Designing a nanobody against a NirD/YgiW/YdeI family protein

The target is a NirD/YgiW/YdeI family stress tolerance protein from Desulfovibrionaceae.

Target sequence: MRISFPLLALALLSLLPPCPAEAAFLGPSATNAPASSLRECADAEEMTTCVLSGHIVRREHKNRYTFESEGGQMIVDIPPHVFGQLDVRPEQTVRLTGEVGGKRHPERMDTHLRVRYIEVLP

Starting nanobody, numbered sequentially along the chain: EVQLVESGGGLVQPGGSLTLSCAASGFDIIGFRMAWYRQAPGKKRELVAGVRRSGSTFYMDSVKGRFTISRDNAKNSVYLQMNSLRAEDTAVYYCAAYEVTSIDEEYWGQGTLVTVSS

Predicted complex (target, then binder):
Amino acid sequence: MRISFPLLALALLSLLPPCPAEAAFLGPSATNAPASSLRECADAEEMTTCVLSGHIVRREHKNRYTFESEGGQMIVDIPPHVFGQLDVRPEQTVRLTGEVGGKRHPERMDTHLRVRYIEVLP
Amino acid sequence: EVQLVESGGGLVQPGGSLTLSCAASGFDIIGFRMAWYRQAPGKKRELVAGVRRSGSTFYMDSVKGRFTISRDNAKNSVYLQMNSLRAEDTAVYYCAAYEVTSIDEEYWGQGTLVTVSS
Repeated sequence: MRISFPLLALALLSLLPPCPAEAAFLGPSATNAPASSLRECADAEEMTTCVLSGHIVRREHKNRYTFESEGGQMIVDIPPHVFGQLDVRPEQTVRLTGEVGGKRHPERMDTHLRVRYIEVLP
Repeated sequence: EVQLVESGGGLVQPGGSLTLSCAASGFDIIGFRMAWYRQAPGKKRELVAGVRRSGSTFYMDSVKGRFTISRDNAKNSVYLQMNSLRAEDTAVYYCAAYEVTSIDEEYWGQGTLVTVSS
């Protein structure tokens, strides 16, 4: 006799599906903001968001500073309120978050990073 | 040695067209932002048009729709197509190159004269 027991689907029932791909916020955030390369940032269109790590090495004029990172230098605009109470020295590594800006100016093309946030790194 | 050499300037009547060319040597323009400037007699030099490494372009308002900047990285050259020329476009036109990761590295051509006159 006579009873073919099909292999029970019990082994199939014990297979949990792999977890679905976890949902994630796919936009920028303070902890997940993508790092930008200095070259990409320096040549980007206006309003491009950049996150750069490096050094504020010299004040040029008013709110304009030379920022040095891997790959070269660019101008950054850091208003006094963005510094806040920070006392930043050229030897300290900082992470700058900001947006690419430039004047619509008939005699110059003037691209810089408008800094919104400074983080001093250890 | 680094050089930018402009050509294509000349005398043209109002409403006419010219194509300016800028040939670069001694460096590869692919890493540079390129631009055309002009300087009319008695006026300060002004940006006319620019093209980024990405190929995106921008123009001063008075030339928008009439002028087109382009780059050819394979030929190491930049062009300015100028259409519907007006007397106020009369100037010496300069090609410029900016190394985008340096705040003080820029190169300039010697200029080519464009005269728009009846």

All structures and binding outcomes here are computed predictions, and none has been measured.

G31D puts an acid in the binder's CDR1. The starting design has no reliable pose, so the glycine's contacts are unknown. Would you keep the mutation or drop it?

Prediction: Drop it; binding suffers. This design cannot be placed reliably either, so contacts offer no explanation.

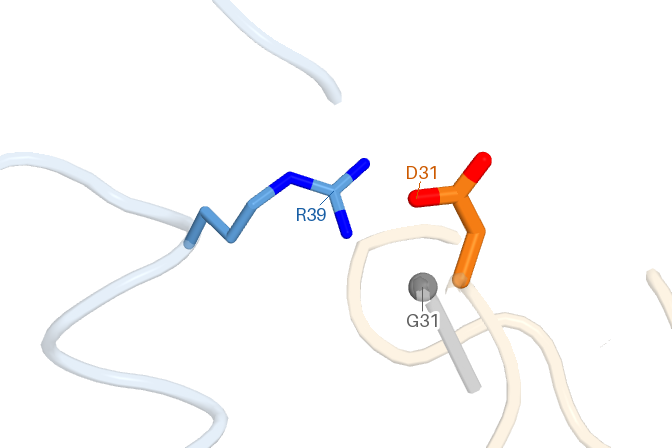
G31D near target R39, with the old side chain gray, the new one orange and target residues blue. Throughout, dashed lines are the polar contacts of just the one model drawn; the text counts only contacts that most of the models share.

R33Q removes a charge from CDR1 and S56F adds an aromatic ring to CDR2, both at positions with unknown partners. Do they make association with the target less stable?

Prediction: Yes, it becomes less stable. The pose stays uncertain, and neither mutation can be blamed alone.

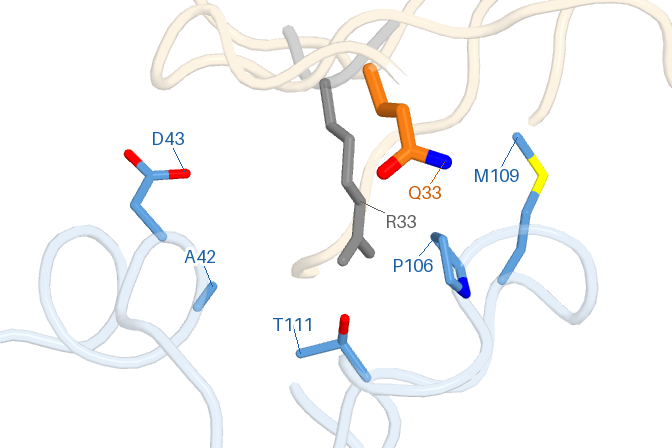
R33Q with target A42, D43, P106, M109 and T111.

R52K exchanges one positive CDR2 side chain, its contacts unknown, for another. Does binding go up, go down or stay flat?

Prediction: Down. No dependable pose shows why, and the starting design remains the best so far.

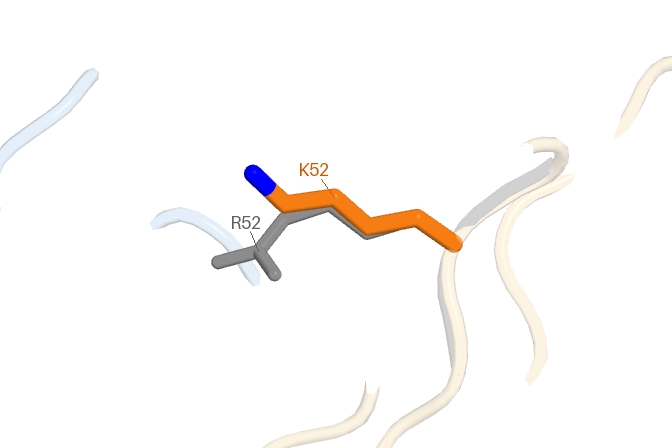
R52K, with the old binder laid onto the new pose and no target residue close enough to draw.

R53A trims a CDR2 arginine with no established partner to a methyl side chain. Does it help or harm binding?

Prediction: It helps greatly. The binder now takes a defined pose, with a backbone hydrogen bond from A53 to target D43. The long arginine may have obstructed this close approach. R53A is carried forward.

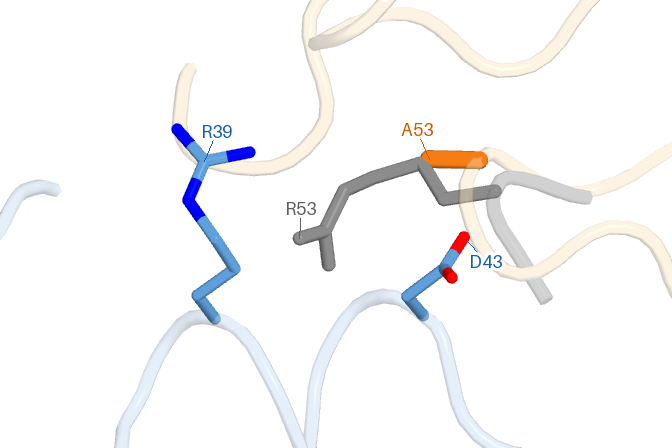
R53A with target R39 and D43.

F58P replaces a CDR2 phenylalanine that rests against target R104 and M109. Would you keep it or drop it?

Prediction: Drop it; binding weakens. Proline touches M109 but not R104, and binder Y37 loses contact with target E107. Its shorter reach and constrained backbone may both contribute.

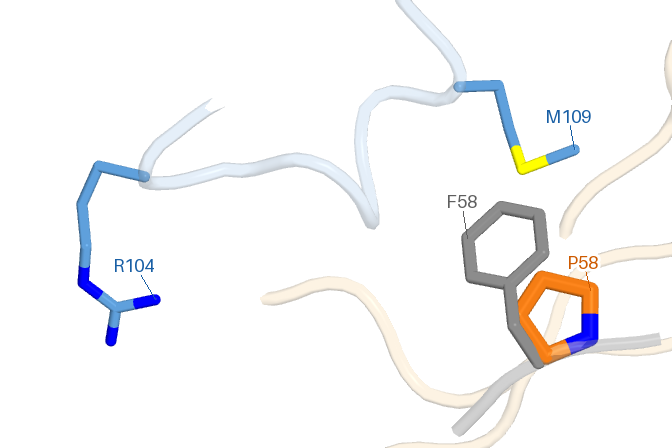
F58P with target R104 and M109.

A53N places a larger, polar side chain where the binder's backbone bonds to target D43. Does association become less stable?

Prediction: Yes, much less stable. The backbone bond survives, but neighbouring binder S54 loses a hydrogen bond to D43. Since arginine also fares poorly here, position 53 probably needs to be small for the loop to sit well.

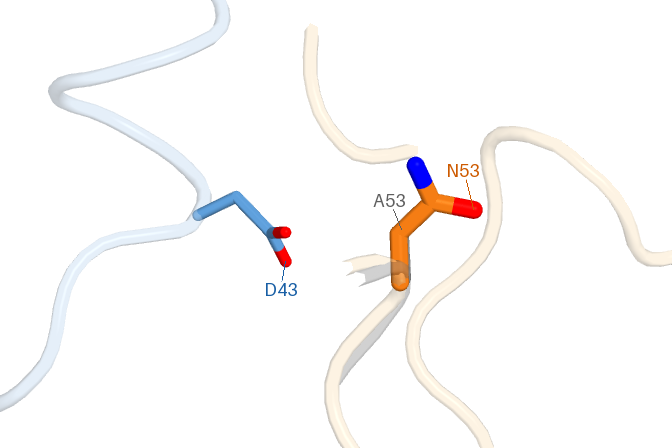
A53N with target D43.

R52W replaces a CDR2 arginine lying against target D43 and E45, while I103N replaces a CDR3 isoleucine covering target T66, Q73, M74 and I75. Is binding up, down or flat?

Prediction: Far down, and the pose becomes uncertain. Removing a positive charge beside two acids could be responsible, as could putting a polar amide on a partly hydrophobic strand surface.

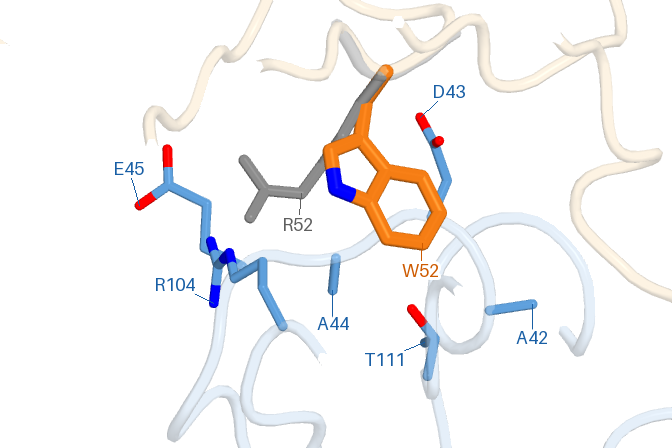
R52W laid onto the earlier design's pose, with target residues including D43, A44 and E45.

Y98E and S102E add two acids to CDR3, where the tyrosine leans on target M109 and the serine grazes target Q73. Do they help or harm binding?

Prediction: They harm it badly, leaving no reliable pose. Glutamate is probably a poor substitute for an aromatic ring against methionine, though this design cannot separate the two mutations.

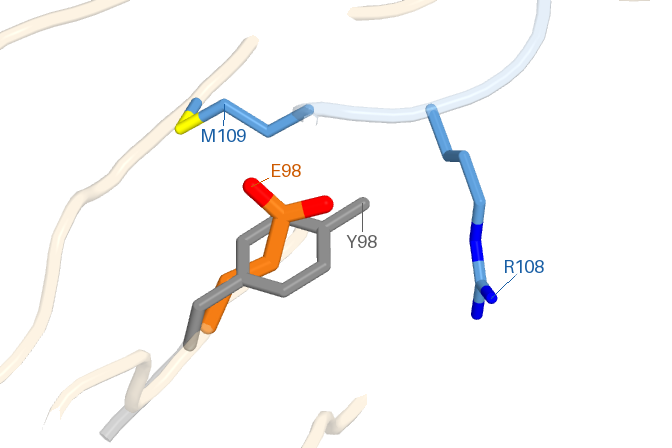
Y98E laid onto the earlier design's pose, with target R108 and M109.

R33K changes a CDR1 arginine that hydrogen bonds to the backbone of target A42 and touches M109. I103P changes the CDR3 isoleucine on target T66, Q73, M74 and I75. Would you keep the pair or drop it?

Prediction: Keep it; binding improves. K33 retains the arginine's contacts and adds a hydrogen bond to target T111, while P103 gives up only T66. Binder Y98 gains a hydrogen bond to the backbone of target M109, and binder T101 gains one to target R39. Lysine may fit its site better, and proline may steady CDR3, but their shares are unknown. Both join R53A in the best design so far.

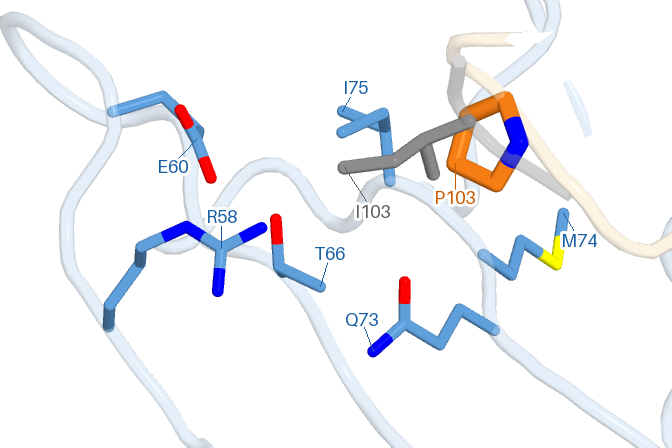
I103P with target residues including T66, Q73, M74 and I75.

V100W enlarges a CDR3 valine nestled against R39, A42 and D43 on a target helix. Does it make association less stable?

Prediction: Yes, far less stable. The binder no longer has a dependable pose, which suggests that the indole ring is too large for the space valine fills.

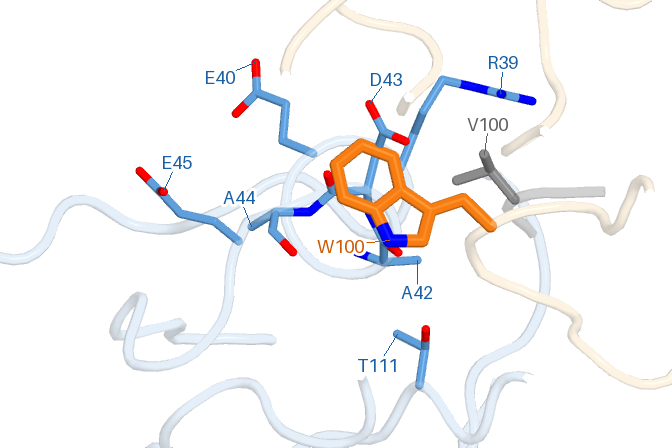
V100W laid onto the earlier design's pose, with target residues including R39, A42 and D43.

R52E and S54R alter CDR2, where the arginine lies along target D43, A44 and E45 and the serine hydrogen bonds to D43 through backbone and side chain. Is binding up, down or flat?

Prediction: Sharply down, with no trustworthy pose. The target's acids may repel E52, and R54 lacks the small hydroxyl that bonded to D43. Either could account for the loss.

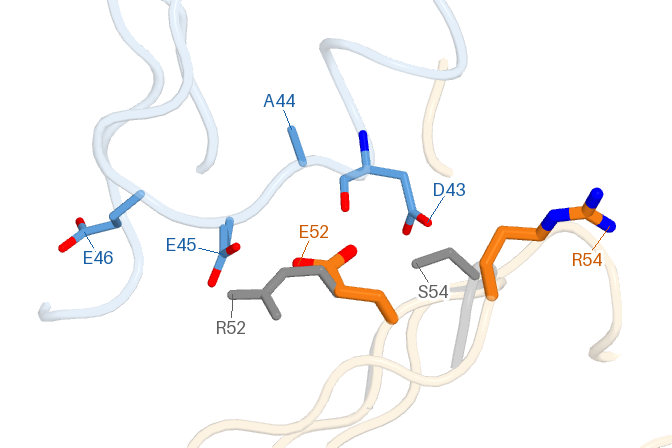
S54R and R52E laid onto the earlier design's pose, with target D43, A44, E45 and E46.

Y98W and E99Y alter CDR3. The tyrosine touches target M109 and bonds to its backbone, and the glutamate forms a salt bridge with target R39. Do these mutations help or harm binding?

Prediction: They harm it greatly. W98 still touches M109, as binder A35 now does, but the hydrogen bond is gone. Y99 finds no lasting partner, and binder T101 loses its bond to R39. The added packing apparently cannot repay the lost polar contacts.

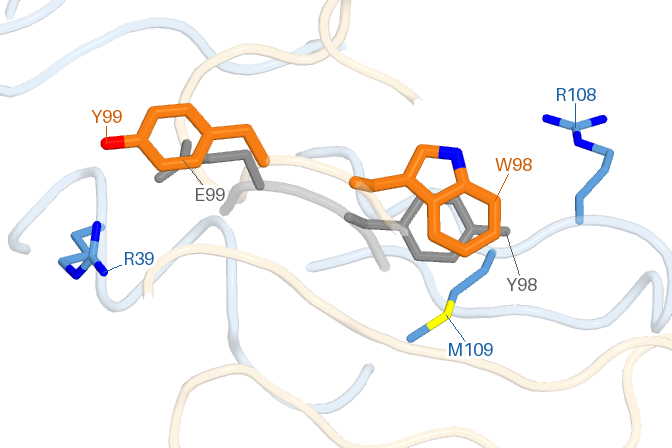
Y98W and E99Y with target R39, R108 and M109.

G31D replaces a CDR1 glycine that now brushes target R39, and V100L lengthens the CDR3 valine against target R39, A42 and D43. Would you keep the pair or drop it?

Prediction: Drop it; binding suffers. D31 forms a salt bridge with R39, binder I30 gains a backbone hydrogen bond to it, and L100 keeps the valine's partners. However, binder E99 and T101 both lose their bonds to R39. This design alone cannot show which mutation is costly.

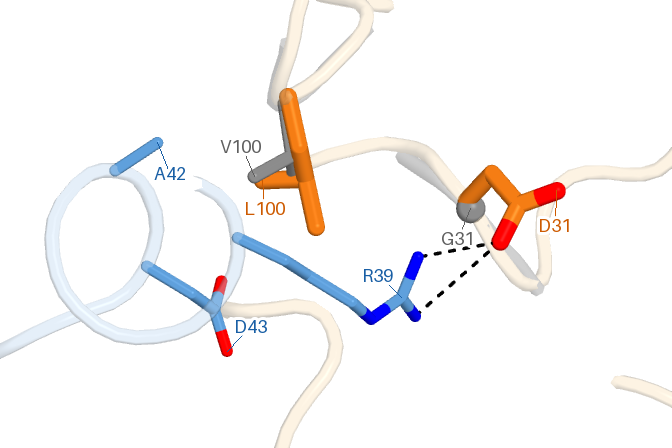
V100L and G31D with target R39, A42 and D43.

S102E, by itself, puts an acid in place of the CDR3 serine that skims target Q73. Does association become less stable?

Prediction: Yes, it becomes less stable. E102 makes little more of Q73 than serine did. Binder D104 gains a salt bridge with target R58, but binder Y98 and T101 lose their hydrogen bonds to target M109 and R39, suggesting an unfavorable shift of the loop.

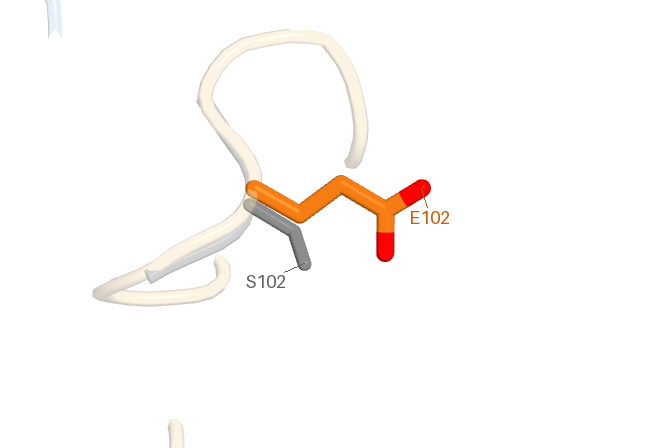
S102E, with no target residue close enough to draw.

K33Y replaces the CDR1 lysine that touches target M109 and hydrogen bonds to T111 and the backbone of A42. Is binding up, down or flat?

Prediction: Far down, and the binder can no longer be placed with confidence. The site probably suits a flexible, positive hydrogen bond donor, such as lysine or arginine, better than a rigid ring.

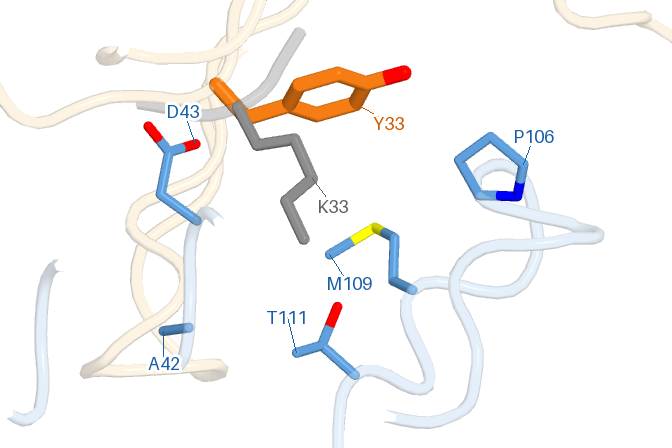
K33Y laid onto the earlier design's pose, with target A42, D43, P106, M109 and T111.

G31D is now made alone in the best design so far, whose CDR1 glycine lightly touches target R39. Does it help or harm binding?

Prediction: It helps, and the mutation is kept. D31 forms a salt bridge with R39, and binder framework residue W108 gains contact with target R108. Binder E99 and T101 again lose their bonds to R39, so those losses alone do not explain the setback with V100L; leucine's extra bulk is the likelier cause. In the starting design, D31 presumably lacked a settled pose to hold it beside R39.

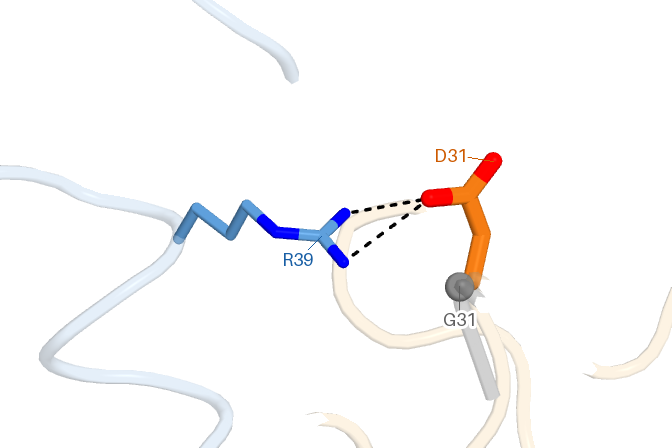
G31D with target R39.

The best design overall carries G31D, R33K, R53A and I103P. Its interface is modelled with confidence, and it is predicted to bind far better than the start.

Final sequence: EVQLVESGGGLVQPGGSLTLSCAASGFDIIDFKMAWYRQAPGKKRELVAGVRASGSTFYMDSVKGRFTISRDNAKNSVYLQMNSLRAEDTAVYYCAAYEVTSPDEEYWGQGTLVTVSS

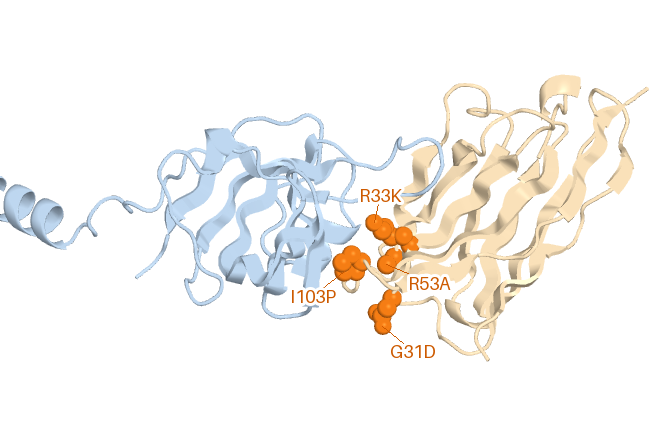
The final complex, with the target pale blue, the binder pale orange and the side chains that differ from the start as orange spheres.

The predictions favor a binder that fits closely around the target helix bearing R39, A42 and D43. On the binder, that means a small alanine at 53 and a hydrogen bonding serine at 54 beside target D43, a compact valine at 100, and, once the pose is established, an aspartate at 31 facing target R39. Lysine at 33 links target A42, M109 and T111, while aromatic residues at 58 and 98 cover M109. Arginine at 52 appears to suit target D43 and E45, and a nonpolar residue at 103 suits the target strand from Q73 to I75. The evidence for binder positions 54, 98 and 103, and for lysine over arginine at 33, comes only from paired mutations.

The predictions disfavor larger side chains at binder positions 53 and 100, tyrosine at 33, proline at 58 and glutamate at 102. They reward added charge where it meets an opposite charge directly, provided the neighbouring side chains still fit.